User: An arginine on a helix of the target, a DUF2824 family protein, meets this 87-residue minibinder through aromatic packing, hydrogen bonding and a salt bridge.

The target sequence is: MQIKLIDNPVKLAEFLNNPANTGNIVDSGDKYYIKPDAVYLGIYEGLMLVGVHEVRNFWYTVVECHAIYTPGFRGEYALQGHRLFCKWLLENSPFTNSITTVPDSTKYGRALIRLLGATRIGHMDDAYLKDGKPAGVTLYQLTRSQYEELLNVNSSNRE

The starting binder is: SIMSLEELYSFFQKGMDKIVDIFDEGNVEKVIEFIKKLIDEFKDQLDELEDSEGADSEDTQEKIKPVKNVIAFLKELLKSFEKEAAQ

Structure prediction before any mutation:
């Protein structure tokens, strides 16, 4: 499993507009909004793109992060992919904190974010439309120290 | 019986939705009980796949890896909730 920048906008769009990957947050016929100010990183199993991480500046030293994985890679593979992303972010950004939103329509994402050690900081009602109806998002933070913990920096040092 | 890959992914997704619903009700002990049940159900699938006459086939091996991956993930999730319940 490897992480690298996605510099092919066609491949990025194909992944993010595949309903298998994003159909639980994007209605049929709608497009995933690819942000021009975001950095997109691919998670690869061999030559196959299995996950995408999106990173953009949110506020001063705070980054906004999102991840989309293909269904077959949403379990332990997604945790492995997040460890790769965690290393990349620590090496490439002086960020102090990160924020993410987990749509109500992707309840499994809340289980995943728990295992990453994120802290719930709130819920925003009516943050997007799903099936033509307003739906909410849960807001989480994951600090730089928590990113360092996710790399599993030797448990023997934590006495 | 042995599930297809699509059935396995759907079953995992429904299980995750239920875990989150139980957690939102505030009952960590029920979450733990449900995760253990899910792990047992996926272990039964794994046993059936590994014991099948076609266990060496490419089709069967392509199912074994995702099932093991799901079990590993659920075990990590179980540990997280057991730790919370011990507080």
């Amino acid at each position: 499993m490897q992480i690298k920048l996605i510099d092919n906008p066609v491949k990025l769009a194909e992944f993010l507009n595949n309903p298998a990957n994003t159909g639980n947050i994007v209605d049929s016929g709608d497009k995933y909004y690819i942000k021009p100010d975001a950095v997109y990183l691919g998670i690869y199993e061999g030559l196959m793109l299995v996950g995408v991480h999106e990173v953009r500046n949110f506020w001063y030293t705070v980054v906004e992060c999102h991840a989309i994985y293909t269904p077959g890679f949403r379990g332990e593979y997604a945790l492995q992919g997040h460890r790769l992303f965690c290393k990349w972010l620590l090496e490439n950004s002086p960020f102090t904190n990160s924020i993410t939103t987990v749509p109500d329509s992707t309840k499994y994402g809340r289980a995943l974010i728990r295992l990453l050690g994120a802290t719930r900081i709130g819920h925003m009602d009516d943050a997007y439309l799903k099936d033509g109806k307003p739906a909410g998002v849960t807001l989480y933070q994951l600090t730089r120290s928590q990113y360092e913990e996710l790399l599993n920096v030797n448990s023997s040092n934590r006495e | 019986s042995i599930m297809s890959l699509e059935e396995l992914y759907s079953f995992f997704q429904k299980g995750m939705d239920k875990i989150v619903d139980i957690f939102d009700e505030g009952n960590v002990e029920k979450v733990i009980e449900f995760i253990k049940k899910l792990i047992d159900e996926f272990k039964d699938q794994l046993d059936e796949l590994e014991d099948s006459e076609g266990a060496d086939s490419e089709d069967t091996q392509e199912k074994i890896k995702p099932v093991k991956n799901v079990i590993a993930f659920l075990k990590e999730l179980l540990k997280s909730f057991e730790k919370e319940a011990a507080q």

How do they fit together?

Reply: That is target Arg114, contacted by binder Ser80, Phe81 and Glu84 on helix 3. The same helix covers target Ala111, Leu112 and Leu115, while binder helix 1 meets target Lys107, Tyr108 and Arg110. These structures and all binding effects, however plausible, are computed rather than measured.

User: What does the binder mutation Asn69Gly do?

Reply: Asn69, on helix 3, rests against target Glu76 and Tyr77 and hydrogen-bonds to their backbone. The mutation is predicted to be tolerated, but is not kept. Glycine only grazes target Glu76, suggesting that the asparagine's contacts are dispensable.

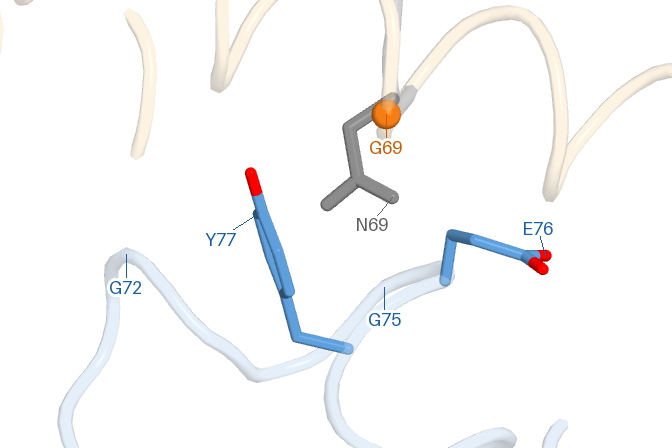
Asn69Gly, with the old side chain gray, the new residue orange, and target Gly72, Gly75, Glu76 and Tyr77 blue. In every panel, a dashed line is a polar contact in that particular model; the description keeps to bonds found in a majority of the models.

User: And Asn69Thr?

Reply: Replacing the same backbone-binding asparagine, this design comes out behind the start in the prediction. It has no reliable pose, but since glycine is tolerated, threonine's branching near the helix backbone may be the problem.

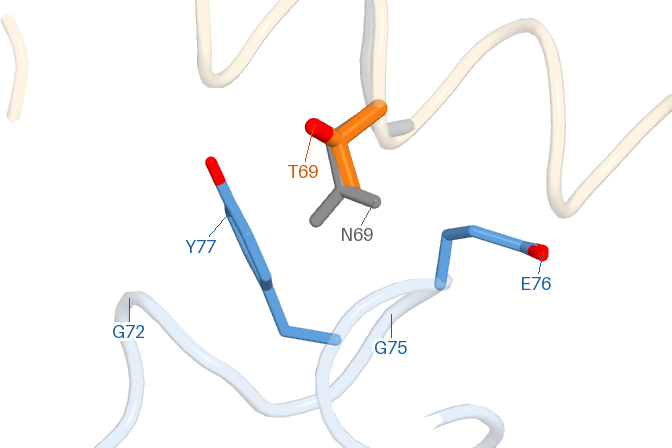
Asn69Thr overlaid on the earlier pose, near target Glu76 and Tyr77.

User: What about Phe23Tyr?

Reply: Phe23, on helix 1, just brushes target Arg114. Predicted affinity increases greatly, making this the best design so far. Tyrosine's contact is equally faint, although binder Phe73 gains packing on target Ala111. The contacts do not explain so large an effect.

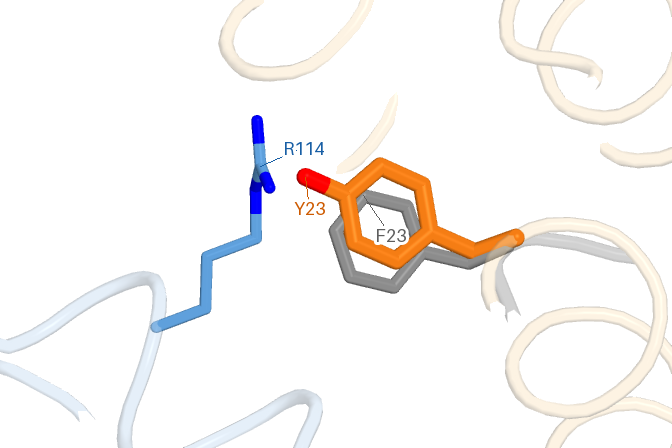
Phe23Tyr beside target Arg114.

User: With Tyr23 carried forward, what does Phe81Trp do?

Reply: Phe81 lies against target Arg114. The mutation is predicted to be severely damaging. No dependable pose emerges; possibly the larger ring cannot fit there.

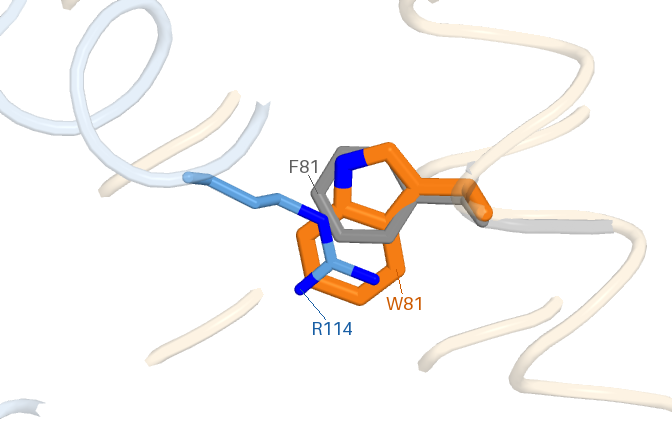
Phe81Trp overlaid on the earlier pose, beside target Arg114.

User: How does Val20Phe fare?

Reply: Val20, on helix 1, touches target Lys107 and Arg110. Predicted binding is much stronger, and this becomes the best design so far. Phenylalanine keeps those neighbours and reaches target Ala111. Target Lys107 gains packing from binder Met16 but loses its salt bridge to binder Asp21. The ring probably fills space along the hydrocarbon stems of the lysine and arginine, outweighing the lost charge pair.

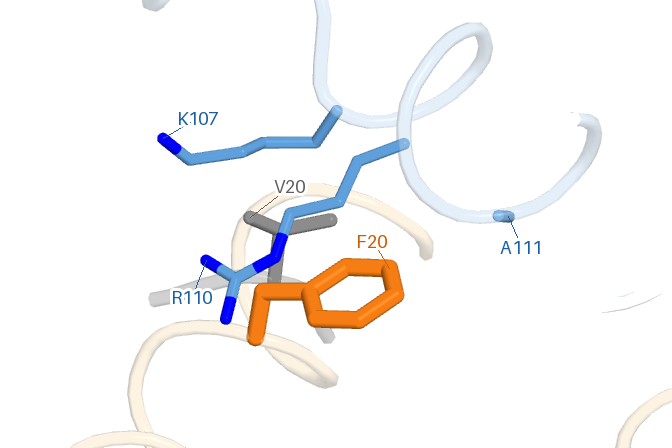
Val20Phe among target Lys107, Arg110 and Ala111.

User: Keeping Tyr23 and Phe20, what about Lys83Ile?

Reply: Lys83, on helix 3, scarcely reaches target Asn157. Predicted affinity is essentially unchanged, so lysine stays. Isoleucine finds no lasting partner, as might be expected at the interface's edge.

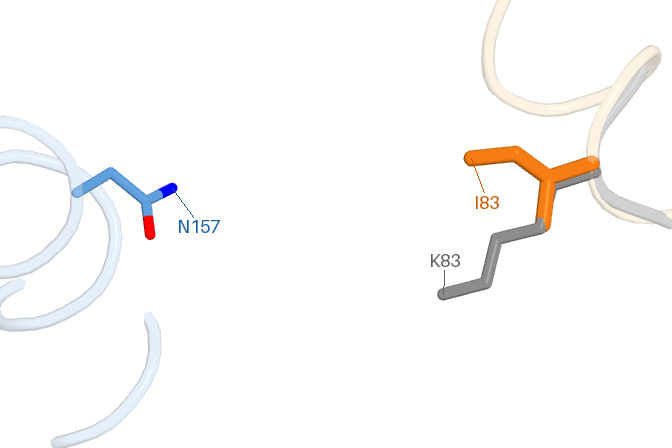
Lys83Ile near target Asn157.

User: What happens with Phe81Asp?

Reply: This replaces the ring lying on target Arg114, and is predicted to destabilize the complex greatly. Aspartate forms a salt bridge with that arginine, and binder Tyr23 now leans on it too. However, binder Ser80 loses its hydrogen bonds to it, and binder Asp24 its salt bridge to target Arg110. Complementary charge apparently cannot replace a well-fitting ring.

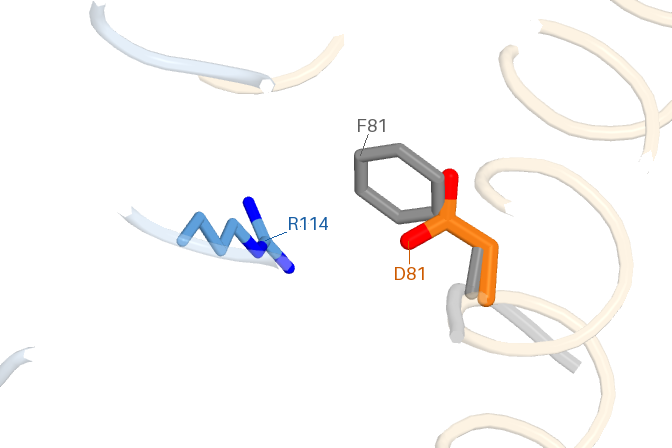
Phe81Asp beside target Arg114.

User: And Phe73Leu?

Reply: Binder Phe73, on helix 3, nestles among target Gly75, Glu76, Tyr108, Ala111, Leu112 and Leu115. Predicted affinity decreases sharply. Leucine contacts target Leu79 instead, and the binder shifts. Despite new contacts elsewhere, binder Tyr9, Phe12 and Met16 lose packing on target Pro71, Tyr108 and Lys107, respectively. The ring likely seats the whole binder in a way the smaller leucine cannot.

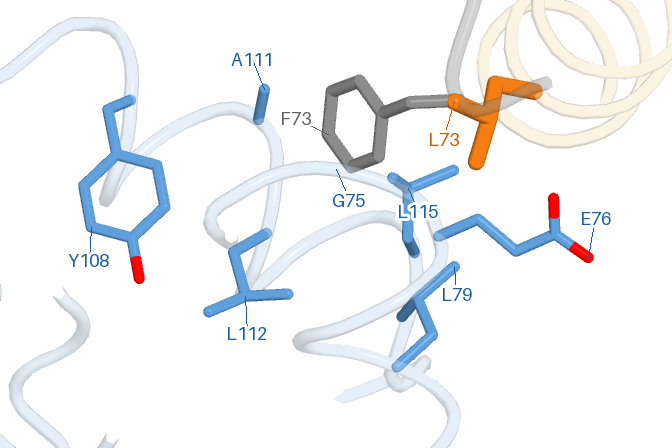
Phe73Leu with target Leu79, Tyr108, Ala111, Leu112 and Leu115.

User: What does Gln13Leu change?

Reply: Gln13, on helix 1, grazes target Arg74. The design comes out level in the prediction and is not kept. Leucine only skims target Tyr108, probably burying little surface, and binder Phe73 loses contact with target Glu76.

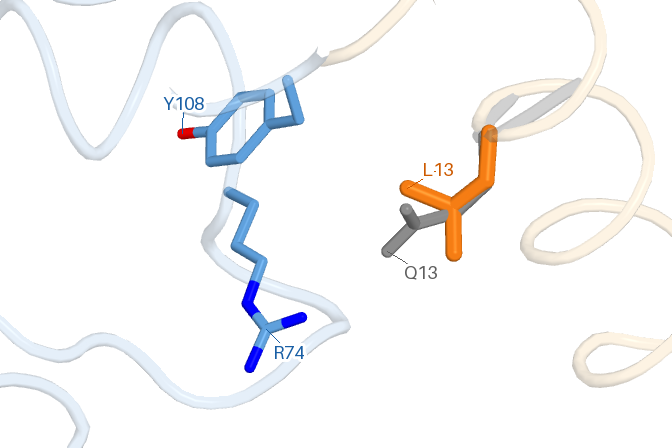
Gln13Leu near target Arg74 and Tyr108.

User: How about Asn69Asp?

Reply: In the best design so far, Asn69 hydrogen-bonds to the backbone of target Arg74, Glu76 and Tyr77. The mutation is predicted to be tolerated, though asparagine stays. Aspartate bonds to the backbone of target Gly75, Glu76 and Tyr77, so its similar shape seems to serve equally well.

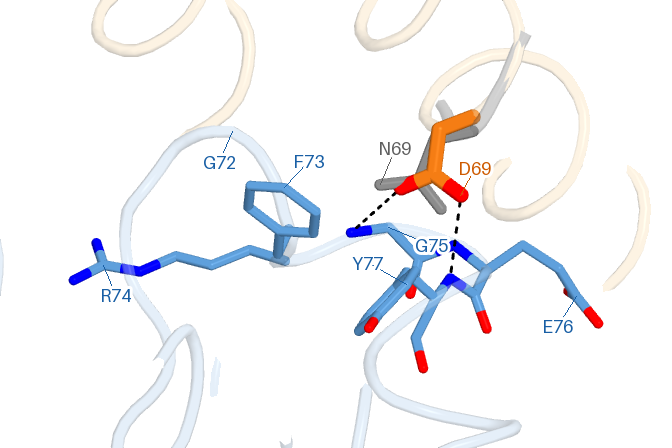
Asn69Asp beside the target stretch from Gly72 to Tyr77.

User: And Phe20Arg?

Reply: Phe20 covers target Lys107, Arg110 and Ala111. Predicted binding is much weaker. The binder's placement is uncertain, but repulsion from the target's positive lysine and arginine is a plausible cause.

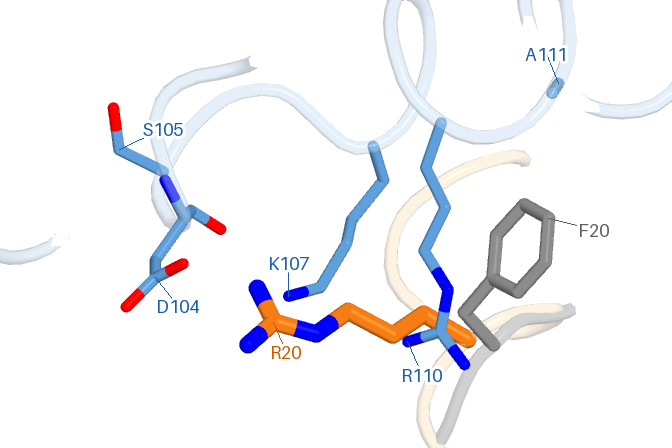
Phe20Arg overlaid on the earlier pose, near target Lys107, Arg110 and Ala111.

User: What does Lys83Gln do?

Reply: Lys83 has only its marginal contact with target Asn157. The mutation is predicted to be neutral and is not kept. Like isoleucine, glutamine makes no persistent contact, suggesting that this position contributes little.

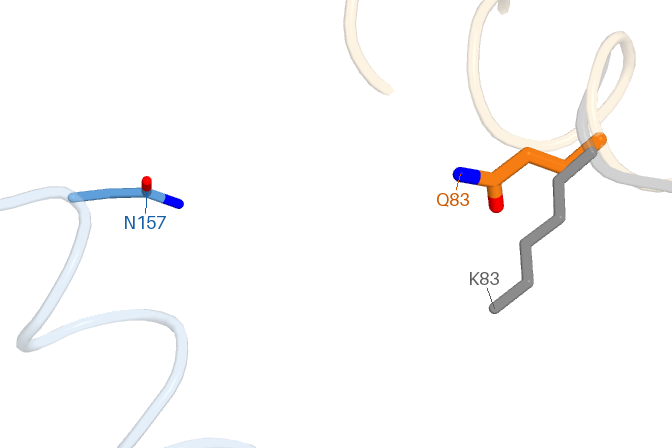
Lys83Gln near target Asn157.

User: How does Pro66Tyr fare?

Reply: Pro66, on helix 3, lightly touches Gly72 in a target loop. The mutation is predicted to be advantageous, giving the best design so far. Tyrosine settles against that glycine, while binder Asn69 loses packing on target Tyr77. Glycine leaves its backbone accessible to a flat ring, which may explain the gain; removing proline may also steady the helix.

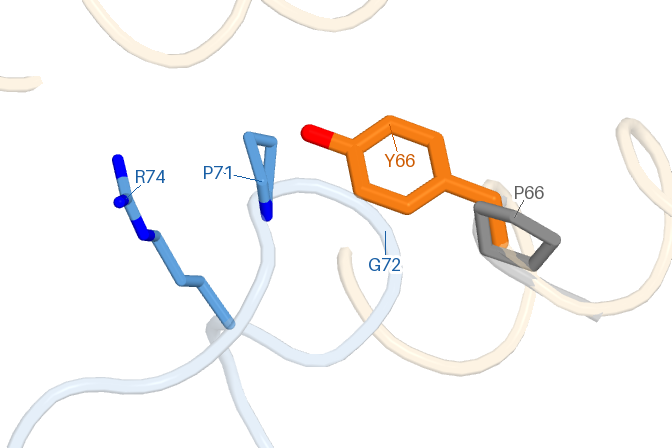
Pro66Tyr with target Pro71, Gly72 and Arg74.

User: With Tyr66 also kept, what about Glu76Ala?

Reply: Binder Glu76, on helix 3, contacts target Leu115 and sits near the target's own negatively charged Glu76. Predicted binding is about the same, so glutamate stays. Alanine still touches that leucine, and the like charges apparently cost little.

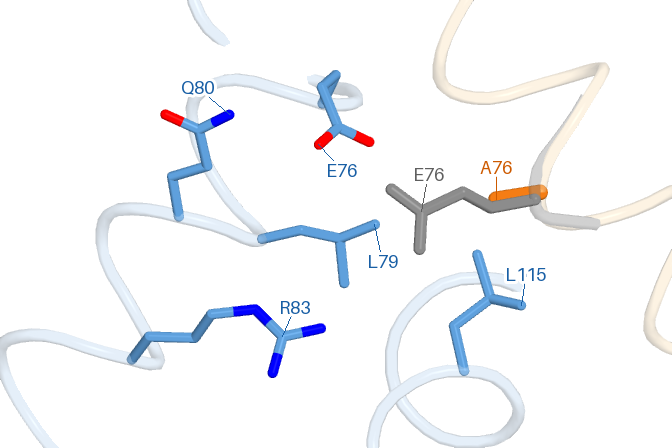
Binder Glu76Ala near target Glu76, Arg83 and Leu115.

User: And Glu6Gln?

Reply: Glu6, on helix 1, has no consistent target partner. Predicted affinity holds steady, and the mutation is not kept. Glutamine has no partner either, so this charge probably matters little.

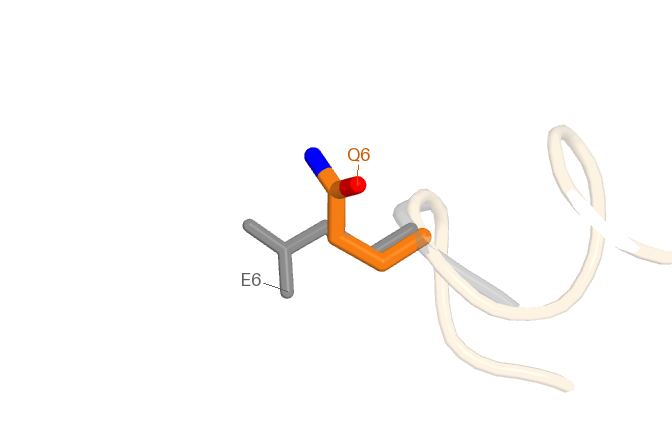
Glu6Gln, with no target residue close enough to draw.

User: What happens with Tyr9Val?

Reply: Tyr9, on helix 1, rests on target Pro71 and Gly72. The mutation is predicted to be tolerated, but tyrosine stays. Valine retains only the proline contact, which seems sufficient.

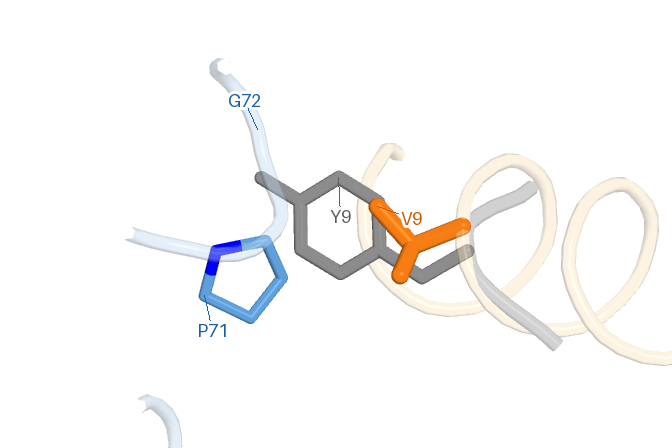
Tyr9Val beside target Pro71 and Gly72.

User: Which design ranks highest overall?

Reply: The one combining Val20Phe, Phe23Tyr and Pro66Tyr, which comes out far ahead of the start in the prediction and has a confidently modelled interface.

Its sequence is: SIMSLEELYSFFQKGMDKIFDIYDEGNVEKVIEFIKKLIDEFKDQLDELEDSEGADSEDTQEKIKYVKNVIAFLKELLKSFEKEAAQ

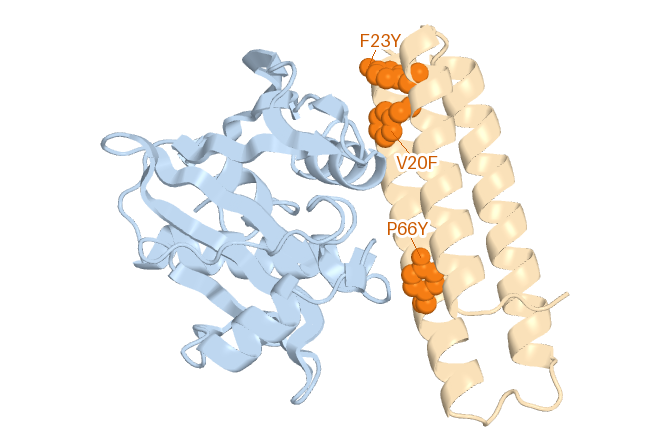
The final complex, with the target pale blue, the binder pale orange, and side chains that differ from the start as orange spheres.

User: What does this target want from a binder?

Reply: The predictions favor well-fitted aromatic rings: binder Phe73 in the hydrophobic patch around target Leu112 and Leu115, binder Phe20 across target Lys107, Arg110 and Ala111, and binder Phe81 against target Arg114. They also favor binder Tyr66 on target Gly72 and, for unclear reasons, binder Tyr23. Binder Asp24, Ser80 and Glu84 add polar contacts to the target's arginines, though no mutation tests them individually.

Binder positions 6, 9, 13, 76 and 83 accept the substitutions tried, and position 69 accepts asparagine, aspartate or glycine. The predictions argue against threonine at 69 and, more strongly, against leucine at 73, arginine at 20, and tryptophan or aspartate at 81. Even beside this target's positive charges, they favor preserving snug packing over trading it for a salt bridge.